Nanobody variants against a bacterial DUF2442 domain-containing protein

Target, a DUF2442 domain-containing protein: MKIAAVVPLEDHILFVEAEDGSTGVFDLTPYLAAEAFAPLQDHAEFLAVHNGGYFLEWPCGADLSADTIEANLKAVPPDIA

Starting nanobody, numbered sequentially along the chain: QVQLQESGGGLVQPGGSLRLSCAASGFTIKDYLFSWVRQAPGEGREWVSTIASKSGTTYYADSVKGRFTIARDNVKNTLYLLMDSLKSDDTAVYYCARKEGNYAGDWYWGQGTQVTVSS

Co-folded model of the target and the binder:
């Protein structure tokens, strides 16, 4: 999966859109217990995410592979009437 | 020249409705991801809603879910935020924003439109 866009939402949720048009939300909350991700409890740090295409990274050094994101991405049905 | 022009804000009573518009020029809104973001006096910016570029999938903050609807009109090249059941907590300047670049802060912002919910 190649990431086309990432948007930090509320709490520790990321909206992710892939290059192929697939979309979903990824909840980072379970990862915050890990030492590498603990700095993301600071919301300013969480908001500073960078899209590397095949990974996401933060200034603190935390990163997530696109494969990990794809495996845990929760699809949300379109809400268009 | 790329422009985003918000409009439709105003003074409304609690329980009322408004439709915000974000008219785009210089590019086609169909190709981009957009968010609505609001800022109340003395507060930071608060994410409200997002619409995906390709799928058209929509997401909403919990505080507005079920009351607000983000929509795009590709014919008019305009993004909308339909706001129902407005509360005083919804008082803010509302901005539409086009996602750009690979950093979370890479957005092209409109000028904002004021929404005031007051009895």

All structures here are modeled, and every effect on binding is a prediction rather than a measurement.

Step 1. The Y59M, W107I variant gives a loss in predicted affinity against the starting design. Beforehand, binder Y59 in CDR2 lies against target L9, F15, V25 and V76, and binder W107 in CDR3 covers target V7. The variant cannot be placed reliably, so its contacts are unknown. Removing two aromatic rings plausibly costs hydrophobic burial, but the effects cannot be separated.

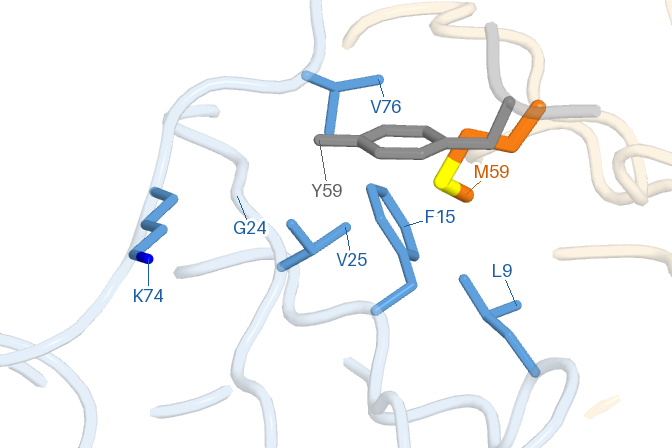
Y59M, with the old side chain gray, the new one orange, and target L9, F15, G24, V25, K74 and V76 blue. Dashes in these pictures mark polar contacts in a single prediction; a bond that most other predictions lack is treated as absent in the text.

Step 2. For S53A with T58K, predicted binding to the target is higher. In CDR2, A53 gives up serine's side-chain hydrogen bond to target E17 but keeps the backbone one, while binder S55 gains a bond to E17. Binder position 58 only grazes the target, at D79 before and V76 after. Binder T57 picks up target F15, and binder A104 moves from target P8 to A48. Neither swap can be credited alone, and both carry forward into the current lead.

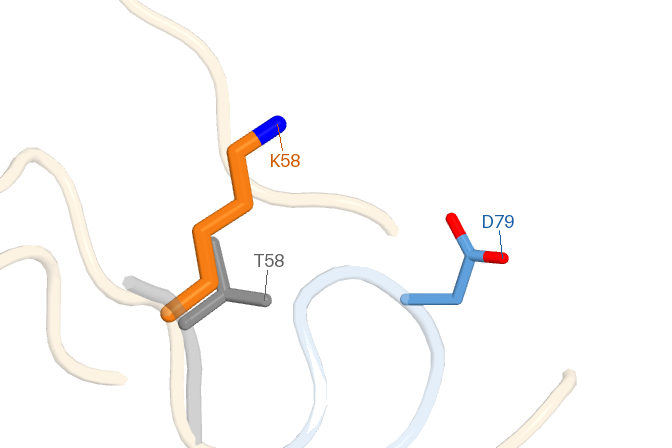
T58K, shown with target D79.

Step 3. The W107S change is predicted to hurt binding badly. Tryptophan rests on target V7, whereas with serine the model finds no dependable binding arrangement. A small polar side chain is probably a poor substitute for a broad ring over this hydrophobic strand residue. W107 stays.

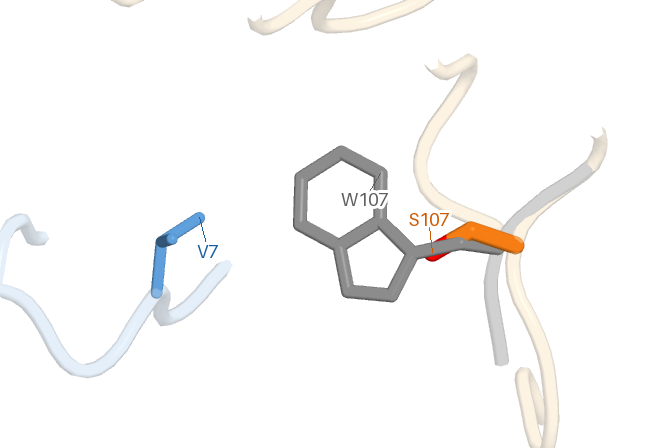
W107S, overlaid on the earlier design's pose, with target V7.

Step 4. Against the current lead, K58T with Y59V is predicted to make a better binder. Position 58 returns to threonine and still only brushes target V76. V59 keeps tyrosine's contacts with target L9, F15 and V76 but no longer reaches V25, and binder A104 moves back from target A48 to P8. A compact branched side chain appears sufficient for the nonpolar patch, though its share of the gain is not isolated. Both swaps are kept.

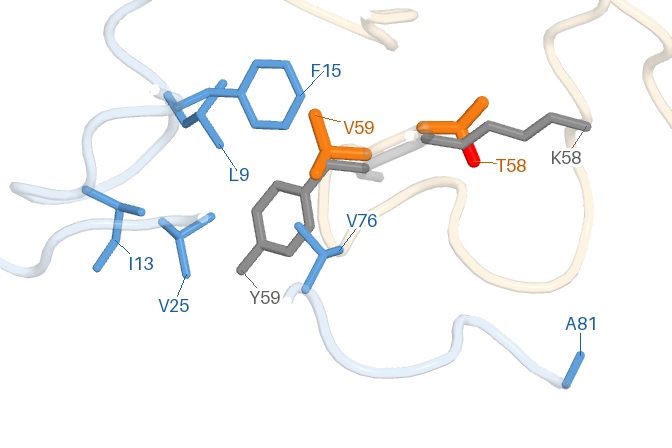
Y59V and K58T, with target L9, I13, F15, V25, V76 and A81.

Step 5. The predicted outcome of K54L with V59W for engagement of the target is a large loss. In CDR2, L54 retains lysine's backbone hydrogen bond to target E17 and its packing against E17, E19 and G21. W59 adds target V25 to valine's contacts, while binder Y60 loses target D79. The contacts explain little of so large a drop. Lost positive charge beside two glutamates, or excess bulk at 59, may contribute.

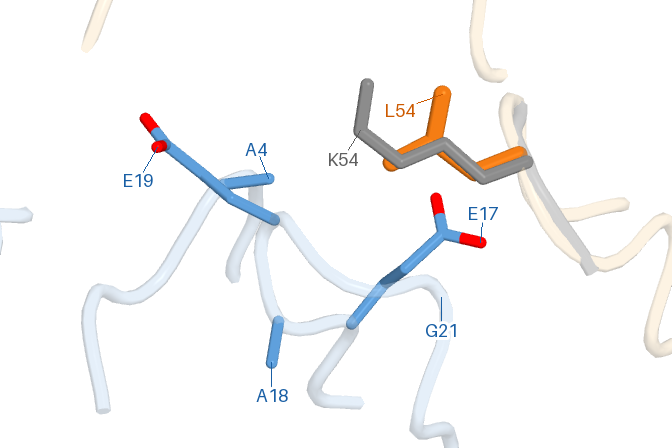
K54L, with target A4, E17, A18, E19 and G21.

Step 6. The N102Y variant shows a loss in predicted affinity. Asparagine and tyrosine at this CDR3 position both pair backbone to backbone with target N51 and pack against it. The unchanged contacts do not account for the result, and the current lead keeps N102.

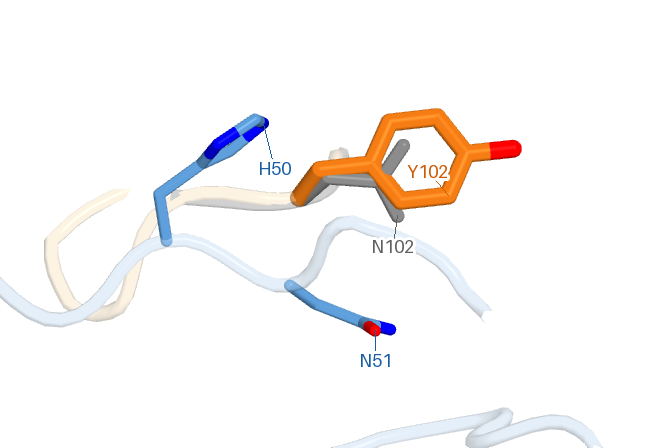
N102Y, with target H50 and N51.

Step 7. For K54H with Y103Q, computed binding is much lower. Q103 trades tyrosine's packing against target H50 for hydrogen bonds to H50 and the N51 backbone, plus packing against N51. H54, however, loses lysine's hold on target E17, E19 and G21, and only skims E17. The binder shifts, and its A53 and S55 also lose their bonds to target E17. The new CDR3 bonds apparently cannot make up for the loosened CDR2.

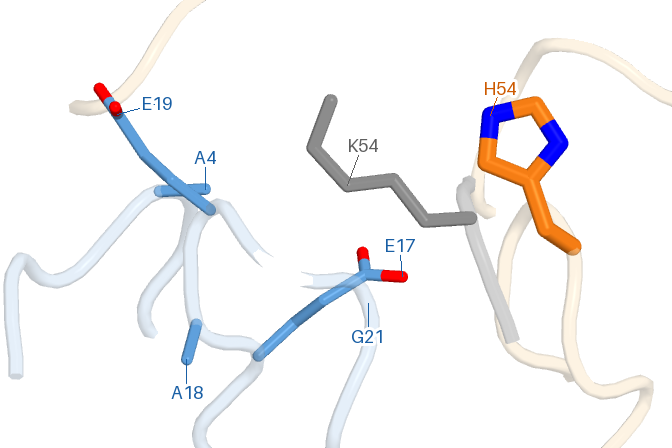
K54H, with target A4, E17, A18, E19 and G21.

Step 8. The S55N change is neutral for predicted binding. Serine in this CDR2 position hydrogen-bonds to target E17 and T23. Asparagine lets go of E17 but bonds to target T23 and the G21 backbone, and binder T57 gains a bond to T23 too. One set of polar contacts seems to replace another, and S55 is retained.

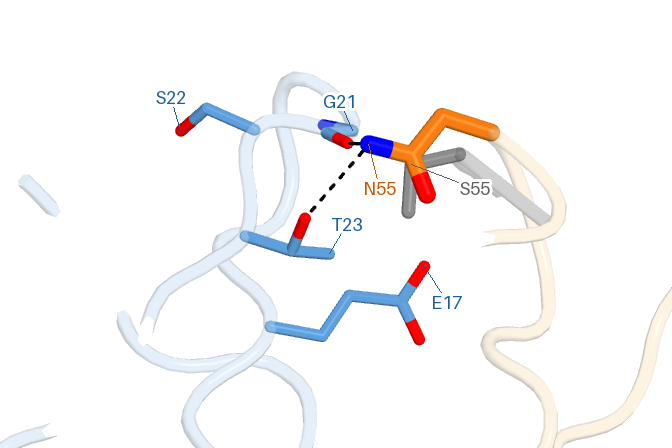
S55N, with target E17, G21, S22 and T23.

Step 9. Against the current lead, T57Y is predicted to leave a poorer binder. The CDR2 threonine sits against target F15, T23 and V76. Tyrosine keeps the last two and reaches target P77 and P78, but leaves F15. Binder S55, V59 and Y60 each lose a contact as well. Reaching the prolines probably does not repay these losses.

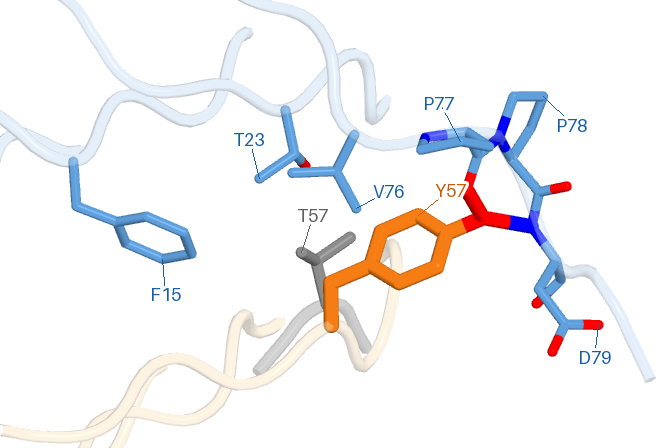
T57Y, with target F15, T23, V76, P77, P78 and D79.

Step 10. The modeled outcome of N102Q with Y103H is a loss of target engagement. Q102 keeps the backbone pairing with target N51 and adds another hydrogen bond to it, while H103 lies against target H50 as tyrosine does. The bond to target T23 passes from binder S55 to T57. These contacts offer no clear cause, and an added hydrogen bond evidently does not guarantee a better prediction.

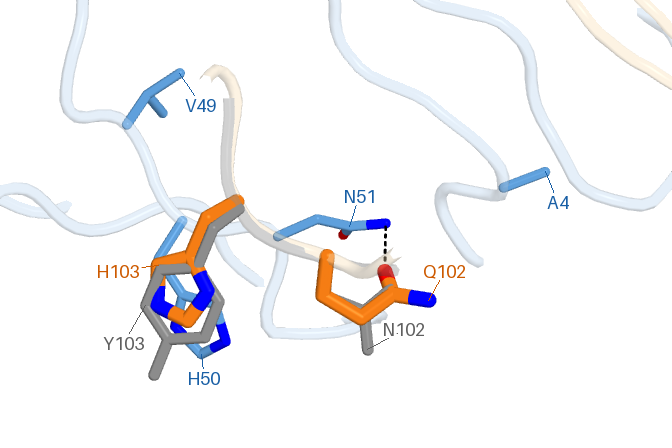
N102Q and Y103H, with target A4, V49, H50 and N51.

Step 11. The L33M, T50A variant brings a drop in predicted affinity. In CDR1, M33 keeps leucine's contacts with target V7 and F15 and adds A5. In CDR2, A50 meets target F15 as threonine does. Elsewhere, binder S55 loses a bond to target E17, binder W47 leaves target E10, and binder D62 nears the similarly charged target D11. These indirect changes may be the cost, and either swap could be responsible.

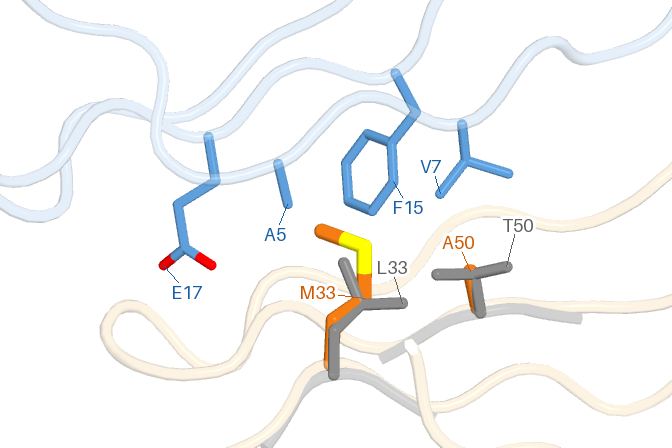
L33M and T50A, with target A5, V7, F15 and E17.

Step 12. For K54R, predicted binding holds steady. Arginine reproduces lysine's backbone bond to target E17 and its packing against E17, E19 and G21, and adds a bond to the E19 backbone. Either long, positive side chain seems to suit this acidic spot. The current lead keeps K54.

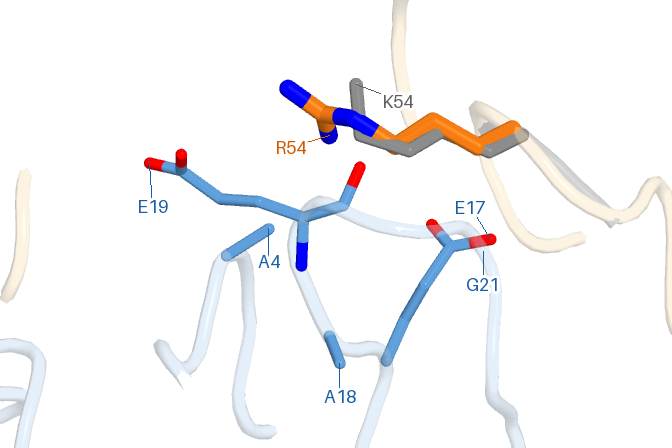
K54R, with target A4, E17, A18, E19 and G21.

Step 13. The combined L33I and A52N change is expected to hurt binding severely. I33 contacts target F15 and E17 instead of V7 and F15. In CDR2, N52 exchanges alanine's packing against target F15 for a hydrogen bond to E17. The binder moves, and its A53 and K54 lose their backbone bonds to target E17. Asparagine may compete with that backbone for the glutamate, though isoleucine's different branching could also disturb the fit.

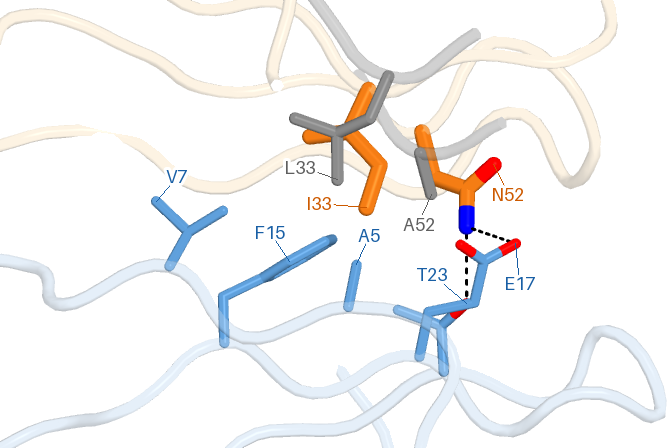
L33I and A52N, with target A5, V7, F15, E17 and T23.

Step 14. Compared with the current lead, W107L is predicted to give a poorer binder. Leucine loses tryptophan's contact with target V7 and finds no lasting replacement. Together with the serine result, this suggests that the position needs the ring's reach as well as its hydrophobicity.

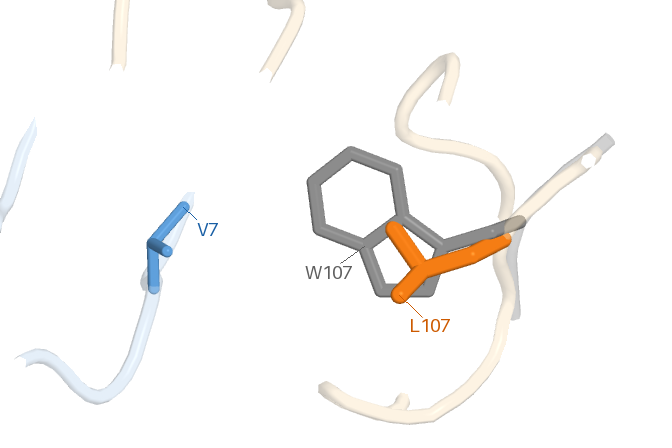
W107L, with target V7.

Step 15. The predicted outcome of E100S for engagement of the target is an improvement. Neither residue at this CDR3 position makes a persistent target contact, so the effect looks indirect. Binder N102 gains a hydrogen bond to target N51, and binder A104 moves from target P8 to A48. Serine may let the loop settle differently, or removing a negative charge may ease repulsion from an acidic target. E100S joins the current lead.

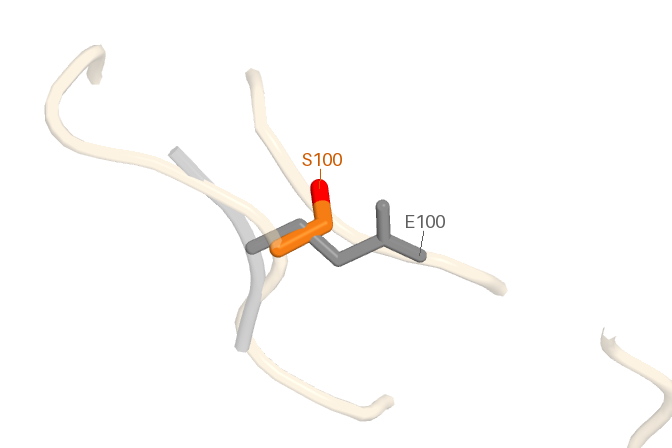
E100S, with no target residue near enough to be drawn.

Step 16. The T57F variant yields a loss in predicted affinity. Phenylalanine keeps threonine's contacts with target T23 and V76 but leaves F15, and binder G66 loses its backbone bond to target D79. Since tyrosine also leaves F15, the likely difficulty is the ring's bulk, with or without a hydroxyl.

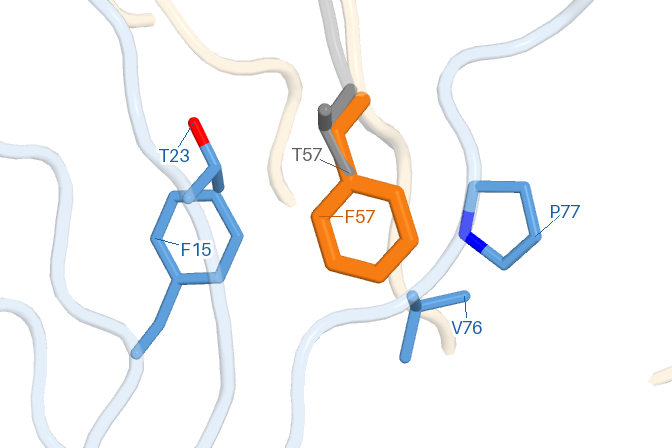
T57F, with target F15, T23, V76 and P77.

Step 17. For A53H with W107K, modeled binding is far lower. In the current lead, A53 bonds through its backbone to target E17 and W107 covers target V7. The variant has no trustworthy placement to compare. A charged replacement for tryptophan fits the earlier losses at 107, but the histidine's contribution is unknown.

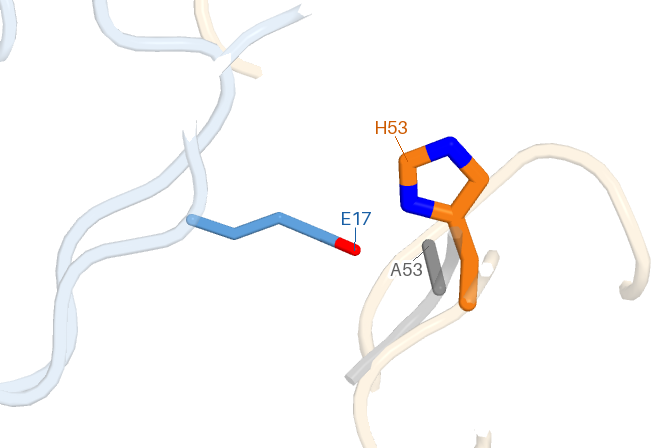
A53H, with target E17.

Step 18. The S55T and Y103I change is predicted to hurt binding greatly. T55 loses serine's bonds to target E17 and T23 and makes only glancing contact with G21, P78 and D79. I103 forms a backbone hydrogen bond to target H50 in place of tyrosine's packing. The binder repositions, and its A53 and K54 lose their bonds to target E17. Either the added branch at 55 or the missing ring at 103 could drive this, and neither swap is kept.

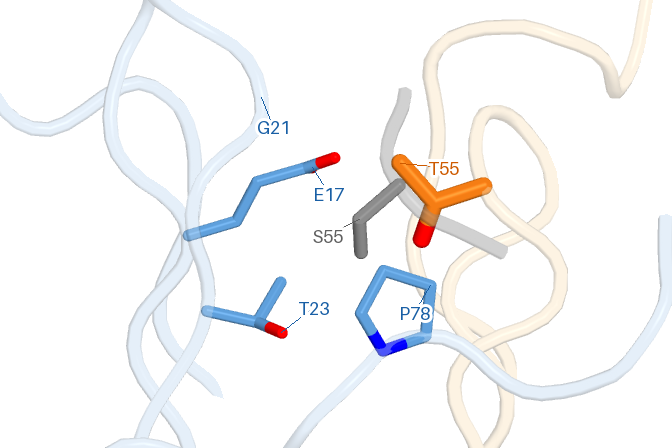
S55T, with target E17, G21, T23 and P78.

The best design overall comes from step 15 and differs from the start by S53A, Y59V and E100S. It is predicted to bind far better than the start, and its interface is modeled with confidence.

Final nanobody: QVQLQESGGGLVQPGGSLRLSCAASGFTIKDYLFSWVRQAPGEGREWVSTIAAKSGTTVYADSVKGRFTIARDNVKNTLYLLMDSLKSDDTAVYYCARKSGNYAGDWYWGQGTQVTVSS

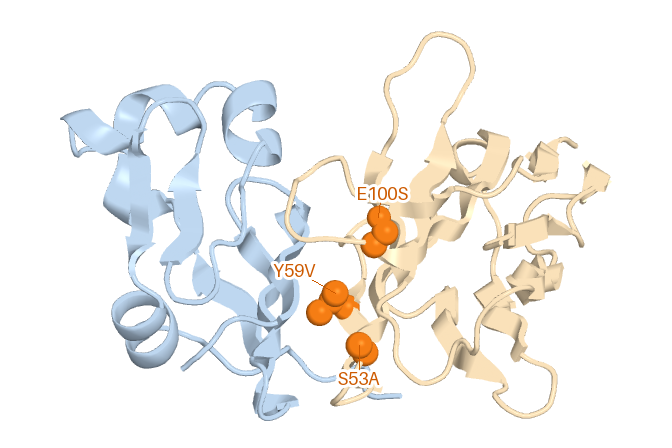
The final complex, with the target pale blue, the binder pale orange and side chains that differ from the start as orange spheres.

The predictions favor a binder that covers the target's hydrophobic strand residues V7, L9 and F15. Binder L33 and W107 meet V7, binder W47 and V59 meet L9, and binder L33, T50, A52, T57 and V59 surround F15. The preferred size depends on position: tryptophan at 107, threonine rather than an aromatic ring at 57, and valine at 59. The evidence at 33, 50, 52 and 59 comes only from paired swaps, and W47 is untested.

They also favor keeping the backbone of binder residues 53 to 55 bonded to target E17, since every variant seen to shift and lose such bonds fares far worse. Alanine fits at 53, lysine or arginine at 54, and serine at 55, where asparagine is tolerated with different partners. In the final model, binder K54 also forms a salt bridge with target E19.

In CDR3, the favored arrangement pairs the backbones of binder N102 and A104 with target N51 and V49, sets binder Y103 against target H50, and has serine rather than glutamate at 100. The predictions argue against replacing binder W107, putting a ring at 57 or 102, or gaining a new contact at the expense of those with target F15 and the CDR2 backbone's hold on target E17.